The target is the LysM peptidoglycan-binding domain-containing protein of Halalkalibacter oceani.

Target sequence: MLANEGTYFVYTVKINDTVFGIATMLRSTVDEIEQLNSLYPPFTDPELLYEGRQLIVPYSFTPQAQVLYFVQPGETLPSIAGSFGLDLQAVEALNPQLSDINKIVANQLLELPVQIEIVEEGDSLWRIAERRDLPVSALLHANANRHSFSGDVIYPGYALLLPRCLHKKMENPIGVKRKRQN

Starting binder sequence: GLSEADRRVLEGFIRRAEAVESEEDFYRVLLEMYEYLRERFGKSSLYREAHDYMDRLTDIWVRKFRNQ

Predicted starting complex, target first:
């Protein structure tokens, strides 16, 4: 299911972070963070976060969905775009507040040209990619650093980053937009 | 440009950020300021000008929480 409102943070886990600490800091909830990142038993231990992995942290603010990324030390706009497999010009266009793209700093908020897909019962990366008219490789790349992400298995409630449809597919096999079953 | 009233509100956020004792409280101020910017200015040309105040928050964050 495509998220159509609210703000989501792409948050990079720091040493000594806990889900509770992150929820408190970013005005979110433990339950939502655990659900969106598959951090609850039996899937994982919510007390075990790995430094450097990314969590989706919900923050309901605006009527239109947006995804914000906290810049990490040493990153540049090109390196951020590359790490998510995003078009640099698309990232620049979403961040008109940047006067110099070479002078981004740690902890700065950037909007990413992505959407959030909430995985539903019976979905798969292949089905989501087909429905959203994206290569599966684009989904894998955008989510490669996500906490608890697997290219093989995804669970209902997991929040996937969807790159916006700005890259070209050589072939569009879906002239038909299927409604999934009832 | 930014009105004097807007500048006073933005300076208020900066003063609050300087006063925080924890990173949790810092992020609370940061998020409130972000909400103010987006609600007040959207992505207009004033948003870019007002966002320069967010850069000052970054400087505070580095000084208080990253310079051990």
């Amino acid at each position: 299911m495509l998220a159509n409102e609210g703000t989501y943070f792409v948050y990079t886990v720091k040493i000594n972070d806990t889900v509770f600490g992150i929820a408190t800091m970013l005005r979110s909830t433990v339950d939502e963070i655990e659900q969106l990142n598959s951090l609850y038993p039996p899937f994982t231990d919510p007390e075990l976060l790995y430094e450097g992995r990314q969590l989706i942290v919900p923050y309901s603010f605006t009527p239109q969905a947006q995804v914000l990324y906290f810049v990490q030390p040493g990153e540049t706009l090109p390196s951020i775009a590359g790490s998510f497999g995003l078009d640099l010009q698309a990232v620049e266009a979403l961040n008109p507040q940047l006067s110099d793209i070479n002078k981004i700093v740690a902890n700065q908020l950037l909007e990413l040209p992505v959407q959030i897909e909430i995985v539903e019962e019976g979905d798969s990366l292949w089905r989501i990619a087909e429905r959203r008219d994206l290569p599966v490789s684009a989904l894998l790349h955008a989510n490669a650093n996500r906490h608890s992400f697997s290219g093989d298995v995804i669970y209902p409630g997991y929040a996937l980053l969807l790159p916006r449809c700005l890259h070209k597919k050589m072939e569009n096999p879906i002239g038909v937009k299927r409604k999934r079953q009832n | 440009g930014l009105s004097e009233a807007d500048r006073r509100v933005l300076e208020g956020f900066i003063r609050r950020a300087e006063a925080v004792e924890s990173e949790e409280d810092f992020y609370r101020v940061l998020l409130e300021m972000y909400e103010y910017l987006r609600e007040r200015f959207g992505k207009s040309s004033l948003y870019r000008e007002a966002h320069d105040y967010m850069d000052r928050l970054t400087d505070i964050w580095v000084r208080k929480f990253r310079n051990q």

All structures and binding effects described here were computed, and none was measured.

## Mutant 1

Y27F/E32Y/E39K greatly reduced predicted binding, and the mutant could not be placed reliably on the target. All three positions lay in binder helix 2. Y27 had rested against the target's M25, L26, F70 and N107 and hydrogen-bonded to N107, while E32 and E39 had only grazed target R27 and F61, respectively. Phenylalanine removed Y27's hydroxyl, but the damage could not be assigned to one substitution.

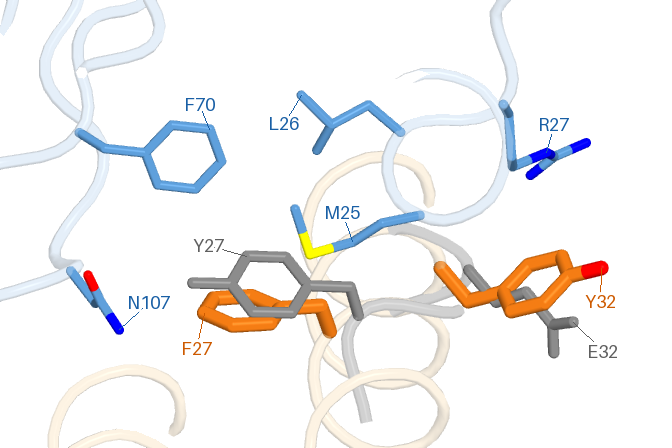
Y27F and E32Y near target M25, L26, R27, F70 and N107, with old side chains in gray, new ones in orange and target residues in blue. Throughout, dashed lines are the polar contacts of just the one model drawn; the description keeps to bonds found in a majority of the models.

## Mutant 2

E39D left predicted binding essentially unchanged. The shorter aspartate gave up a glancing contact with target F61, which suggested that this contact mattered little. Binder R66 also settled against the like-charged target K14. The starting sequence remained the working design.

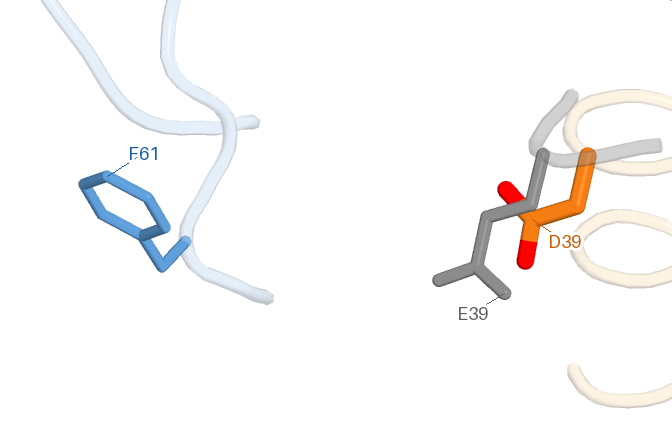
E39D beside target F61.

## Mutant 3

K43L/H51N/W61H was predicted to destabilize the complex severely, leaving no dependable binding mode. K43, in a binder loop, had made no lasting target contact. In helix 3, H51 had lain against target Q97, and W61 against A106 and N107. Smaller side chains may have covered these surfaces poorly, though neither was tested alone.

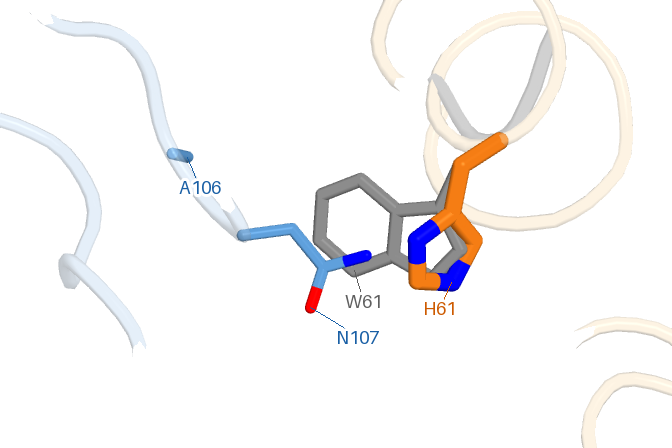
W61H, overlaid on the earlier design's pose, with target A106 and N107.

## Mutant 4

E35A was expected to be a much weaker binder, and its position on the target became uncertain. In helix 2, E35 had formed a salt bridge with target R27, hydrogen-bonded to Y59 and leaned on Y59 and F61. Alanine was probably too small to offer anything in place of these interactions.

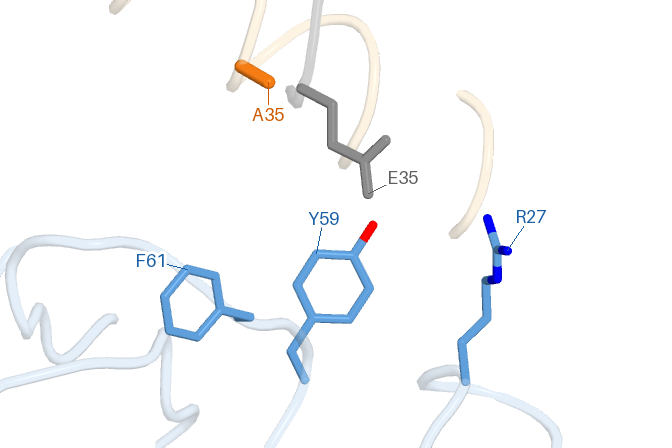
E35A with target R27, Y59 and F61.

## Mutant 5

With R28H/T58N, predicted binding improved. In helix 2, R28 had merely brushed target T24 and M25, whereas histidine hydrogen-bonded to the T24 backbone and lay against R27. In helix 3, N58 exchanged threonine's packing on target V105 for light contact along V105 to Q108. The histidine contacts offered the more obvious explanation, but the substitutions were not separated. This mutant became the working design.

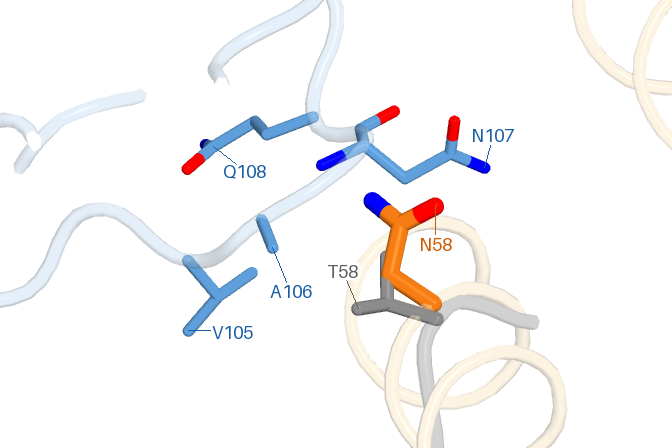
T58N alongside target V105, A106, N107 and Q108.

## Mutant 6

L31I was predicted to destabilize the complex. Isoleucine met the same target residues as this helix 2 leucine: F9, L26 and Y59. Elsewhere, binder L30 and N58 gained packing on target L109 and V105, while binder K43 lost the contacts it had made in the working design with L94, P96 and E111. Branching nearer the backbone may have suited the hydrophobic patch less well, although the contacts did not establish this.

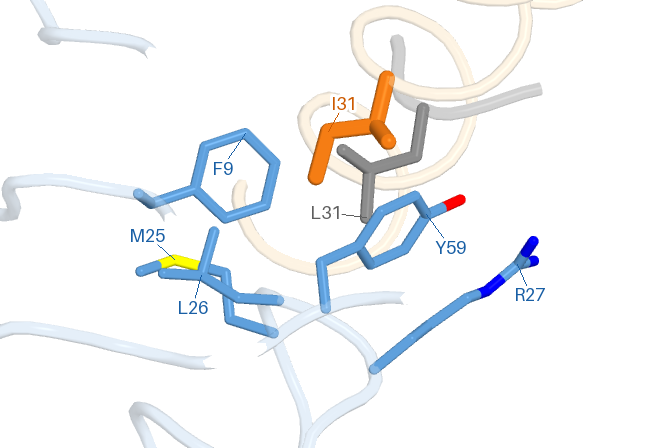
L31I among target F9, L26 and Y59.

## Mutant 7

Y27F/E32S made no appreciable difference to predicted binding and was not retained. Binder F27 lost the hydrogen bond to target N107 but kept a ring against M25 and F70, and also reached L26. Binder E32 had formed a salt bridge with target R27 in the working design, and serine made a hydrogen bond instead. The tyrosine hydroxyl thus appeared dispensable here, making Y27F a less likely sole cause of mutant 1's result.

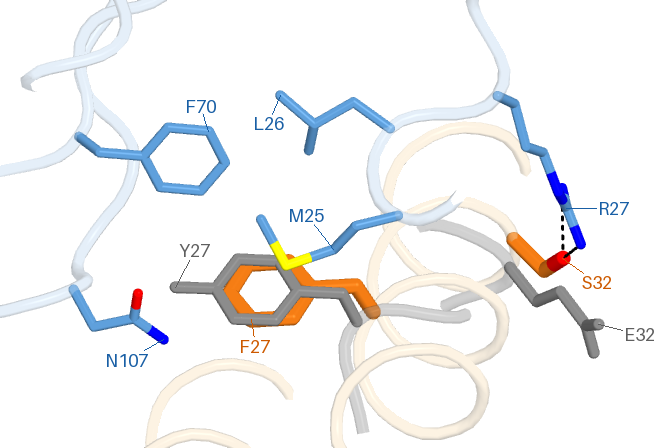
Y27F and E32S near target M25, L26, R27, F70 and N107.

## Mutant 8

For E35Y/N58D, predicted binding fell sharply, and no reliable complex emerged. Binder E35 had packed against and hydrogen-bonded to target Y59, while N58 had sat lightly on V105 to Q108. Tyrosine added a bulky ring with a hydroxyl, and aspartate put a charge beside uncharged target residues. Either might have been responsible.

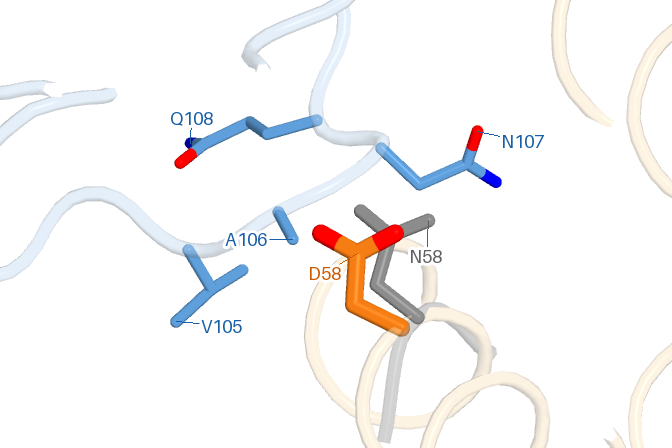
N58D, overlaid on the earlier design's pose, with target V105 to Q108.

## Mutant 9

Y27M/H51K was expected to be a far weaker binder, with no well-defined placement. Binder Y27 had contacted target M25, F70 and N107, and H51 had contacted Q97. Both rings gave way to flexible chains, which may have packed less well. Their separate effects remained unknown.

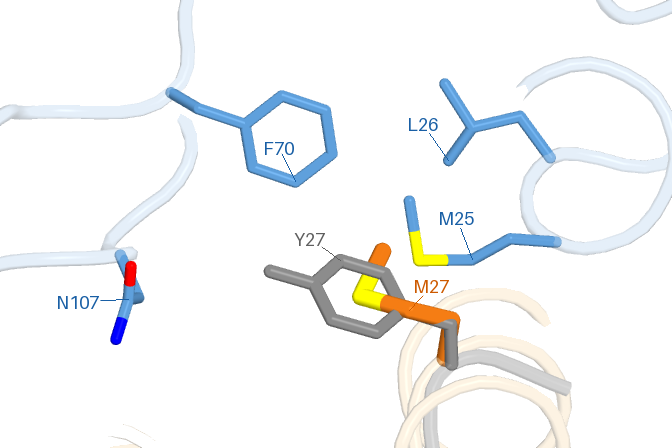
Y27M with target M25, L26, F70 and N107.

## Mutant 10

Y27W/R48F was predicted to destabilize the complex greatly, and the model gave no trustworthy arrangement. Tryptophan may have been too large for tyrosine's place against target M25, F70 and N107. Alternatively, the cost may have arisen in helix 3, where R48 had lain on target Q97 and donated a hydrogen bond to the P96 backbone, a bond that a phenylalanine side chain could not make.

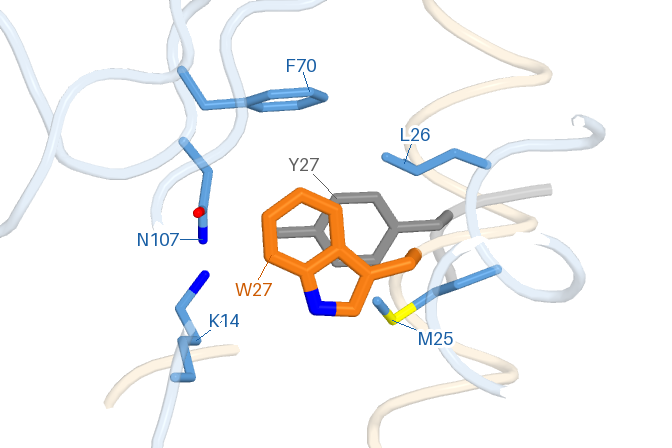
Y27W near target M25, L26, F70 and N107.

## Mutant 11

E35F was expected to be a stronger binder and became the working design. Phenylalanine gave up the hydrogen bond to target Y59 but spread across T7, Y59 and L68, all on strands. Binder R38 gained a hydrogen bond to target Q66. Binder K43 lost its contacts, as in mutant 6, so that loss alone did not foretell the outcome.

Together with E35A, this suggested that position 35 needed to fill space against a largely nonpolar surface and could do without a charge. The similar tyrosine in mutant 8 may have been undone by its hydroxyl or by the accompanying N58D.

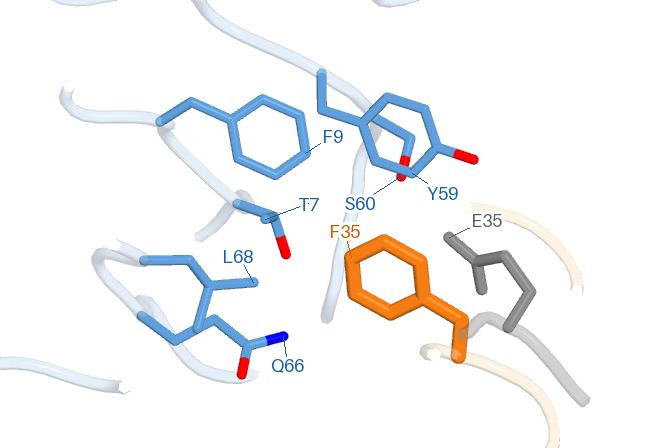
E35F against target T7, F9, Y59 and L68.

## Mutant 12

Predicted binding was reduced by E32D/R38N/R48M. Binder D32 preserved the salt bridge with target R27. In helix 2, however, R38 had hydrogen-bonded to target Q66 and paired with E111, whereas asparagine scarcely reached Q66. M48 lost arginine's hydrogen bond to the target P96 backbone and its packing on S99. Binder N58 also lost a hydrogen bond to the A106 backbone. Losing the arginines plausibly outweighed new contacts made by binder L30 and K43.

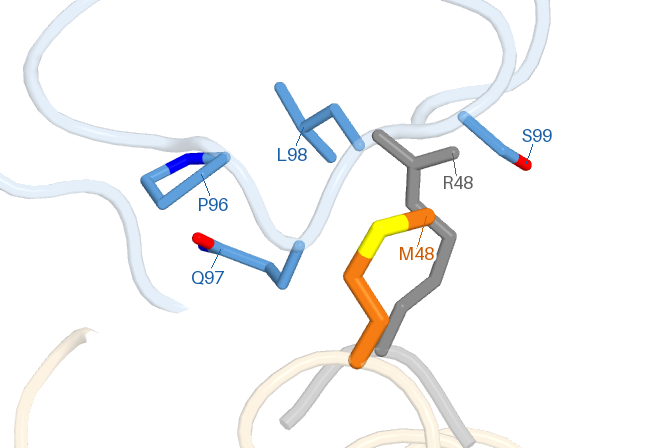
R48M beside target P96, Q97, L98 and S99.

## Mutant 13

E24V/E32D/K43G was predicted to stabilize the complex, and all three substitutions entered the working design. In helix 2, valine extended glutamate's contact with target T24 to the nonpolar M25. D32 again paired with target R27, and neither lysine nor glycine at loop position 43 held a steady contact. Binder L30 and R48 gained packing on target L109 and Q97. Added hydrophobic contact may have helped, but no substitution could be credited individually.

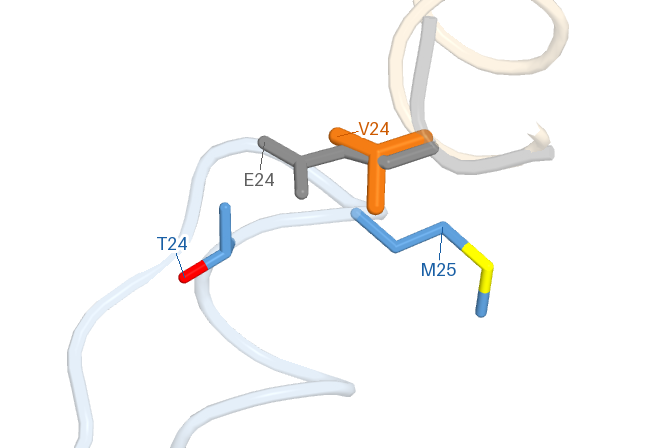
E24V against target T24 and M25.

## Mutant 14

L31F was expected to be a weaker binder. The ring kept leucine's contacts with target F9, L26 and Y59 and added F70 and L109, while binder H28 gained a hydrogen bond to the M25 backbone. However, binder V24 lost its packing on target T24, and N58 and W61 lost their respective hydrogen bond and packing at A106. The larger side chain may have shifted the binder, gaining contact locally at the expense of both helices.

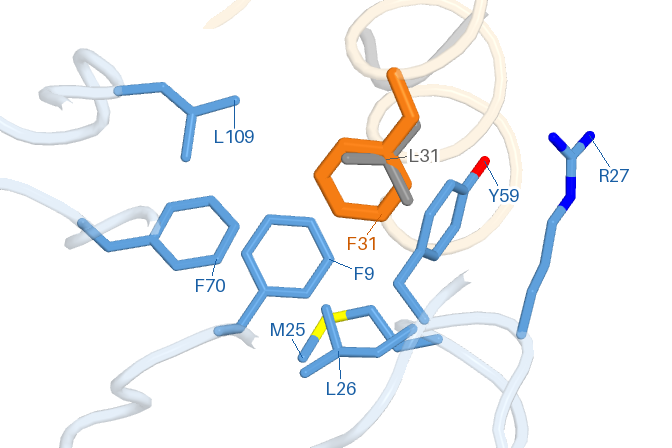
L31F among target F9, L26, Y59, F70 and L109.

## Mutant 15

L31F/R38D/N58V reduced predicted binding drastically, and no convincing complex was found. Beyond the already unfavorable L31F, aspartate replaced the arginine that had bonded to target Q66 and E111, possibly repelling E111. Valine also lacked the amide with which binder N58 could hydrogen-bond to the target A106 backbone. The individual costs were unresolved.

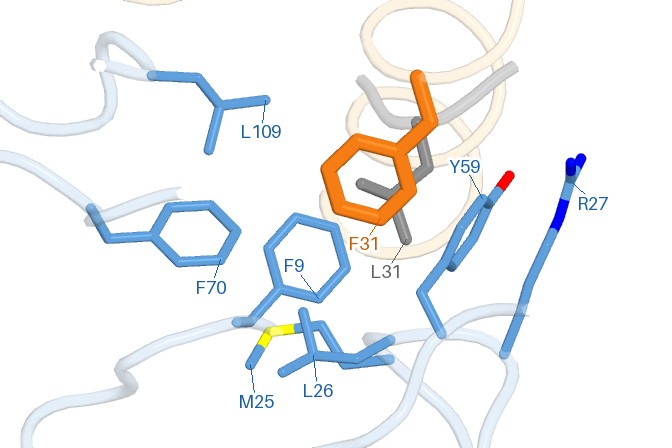
L31F with surrounding target F9, L26, Y59, F70 and L109.

## Final design and design guidance

Mutant 13 was the best design overall, carrying E24V/R28H/E32D/E35F/K43G/T58N relative to the start. It was expected to be a much stronger binder than the starting sequence, and its interface was modelled with confidence.

Final binder sequence: GLSEADRRVLEGFIRRAEAVESEVDFYHVLLDMYFYLRERFGGSSLYREAHDYMDRLNDIWVRKFRNQ

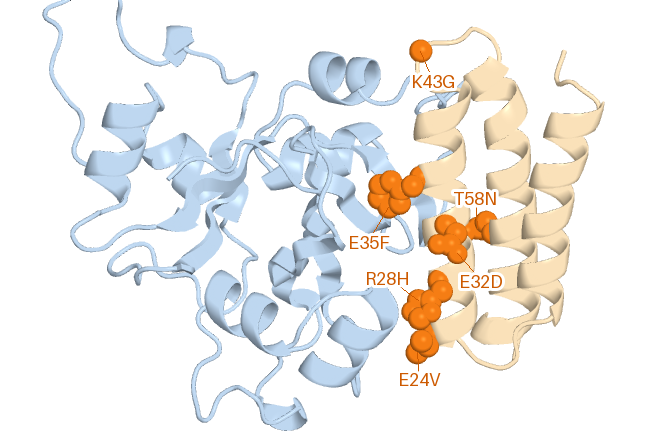
The final complex, with the target in pale blue, the binder in pale orange and side chains that differ from the start as orange spheres.

The predictions favored a closely fitted hydrophobic face on binder helix 2. The clearest evidence supported leucine at 31, against target F9, L26 and Y59, and phenylalanine at 35, against T7, F9, Y59 and L68. Tyrosine or phenylalanine suited position 27, against target M25 and F70. Binder V24 on target T24 and M25, L30 on L109, and Y34 on L68 and L109 completed the face.

Around it, the favored design had polar partners: H28 for the target T24 backbone, a short acid at 32 for R27, and R38 for Q66 and E111. In helix 3, Y47, R48 and H51 covered the target's loop around Q97, N58 bonded to the A106 backbone, and W61 lay on A106 and N107. These preferences were less certain, since none was tested by a single substitution.

The predictions argued most directly against alanine at 35 and isoleucine or phenylalanine at 31. Combinations that removed R38, R48, H51 or W61, or put methionine or tryptophan at 27, also fared poorly. Overall, they favored nonpolar side chains sized to fit the target surface while leaving the surrounding polar contacts intact.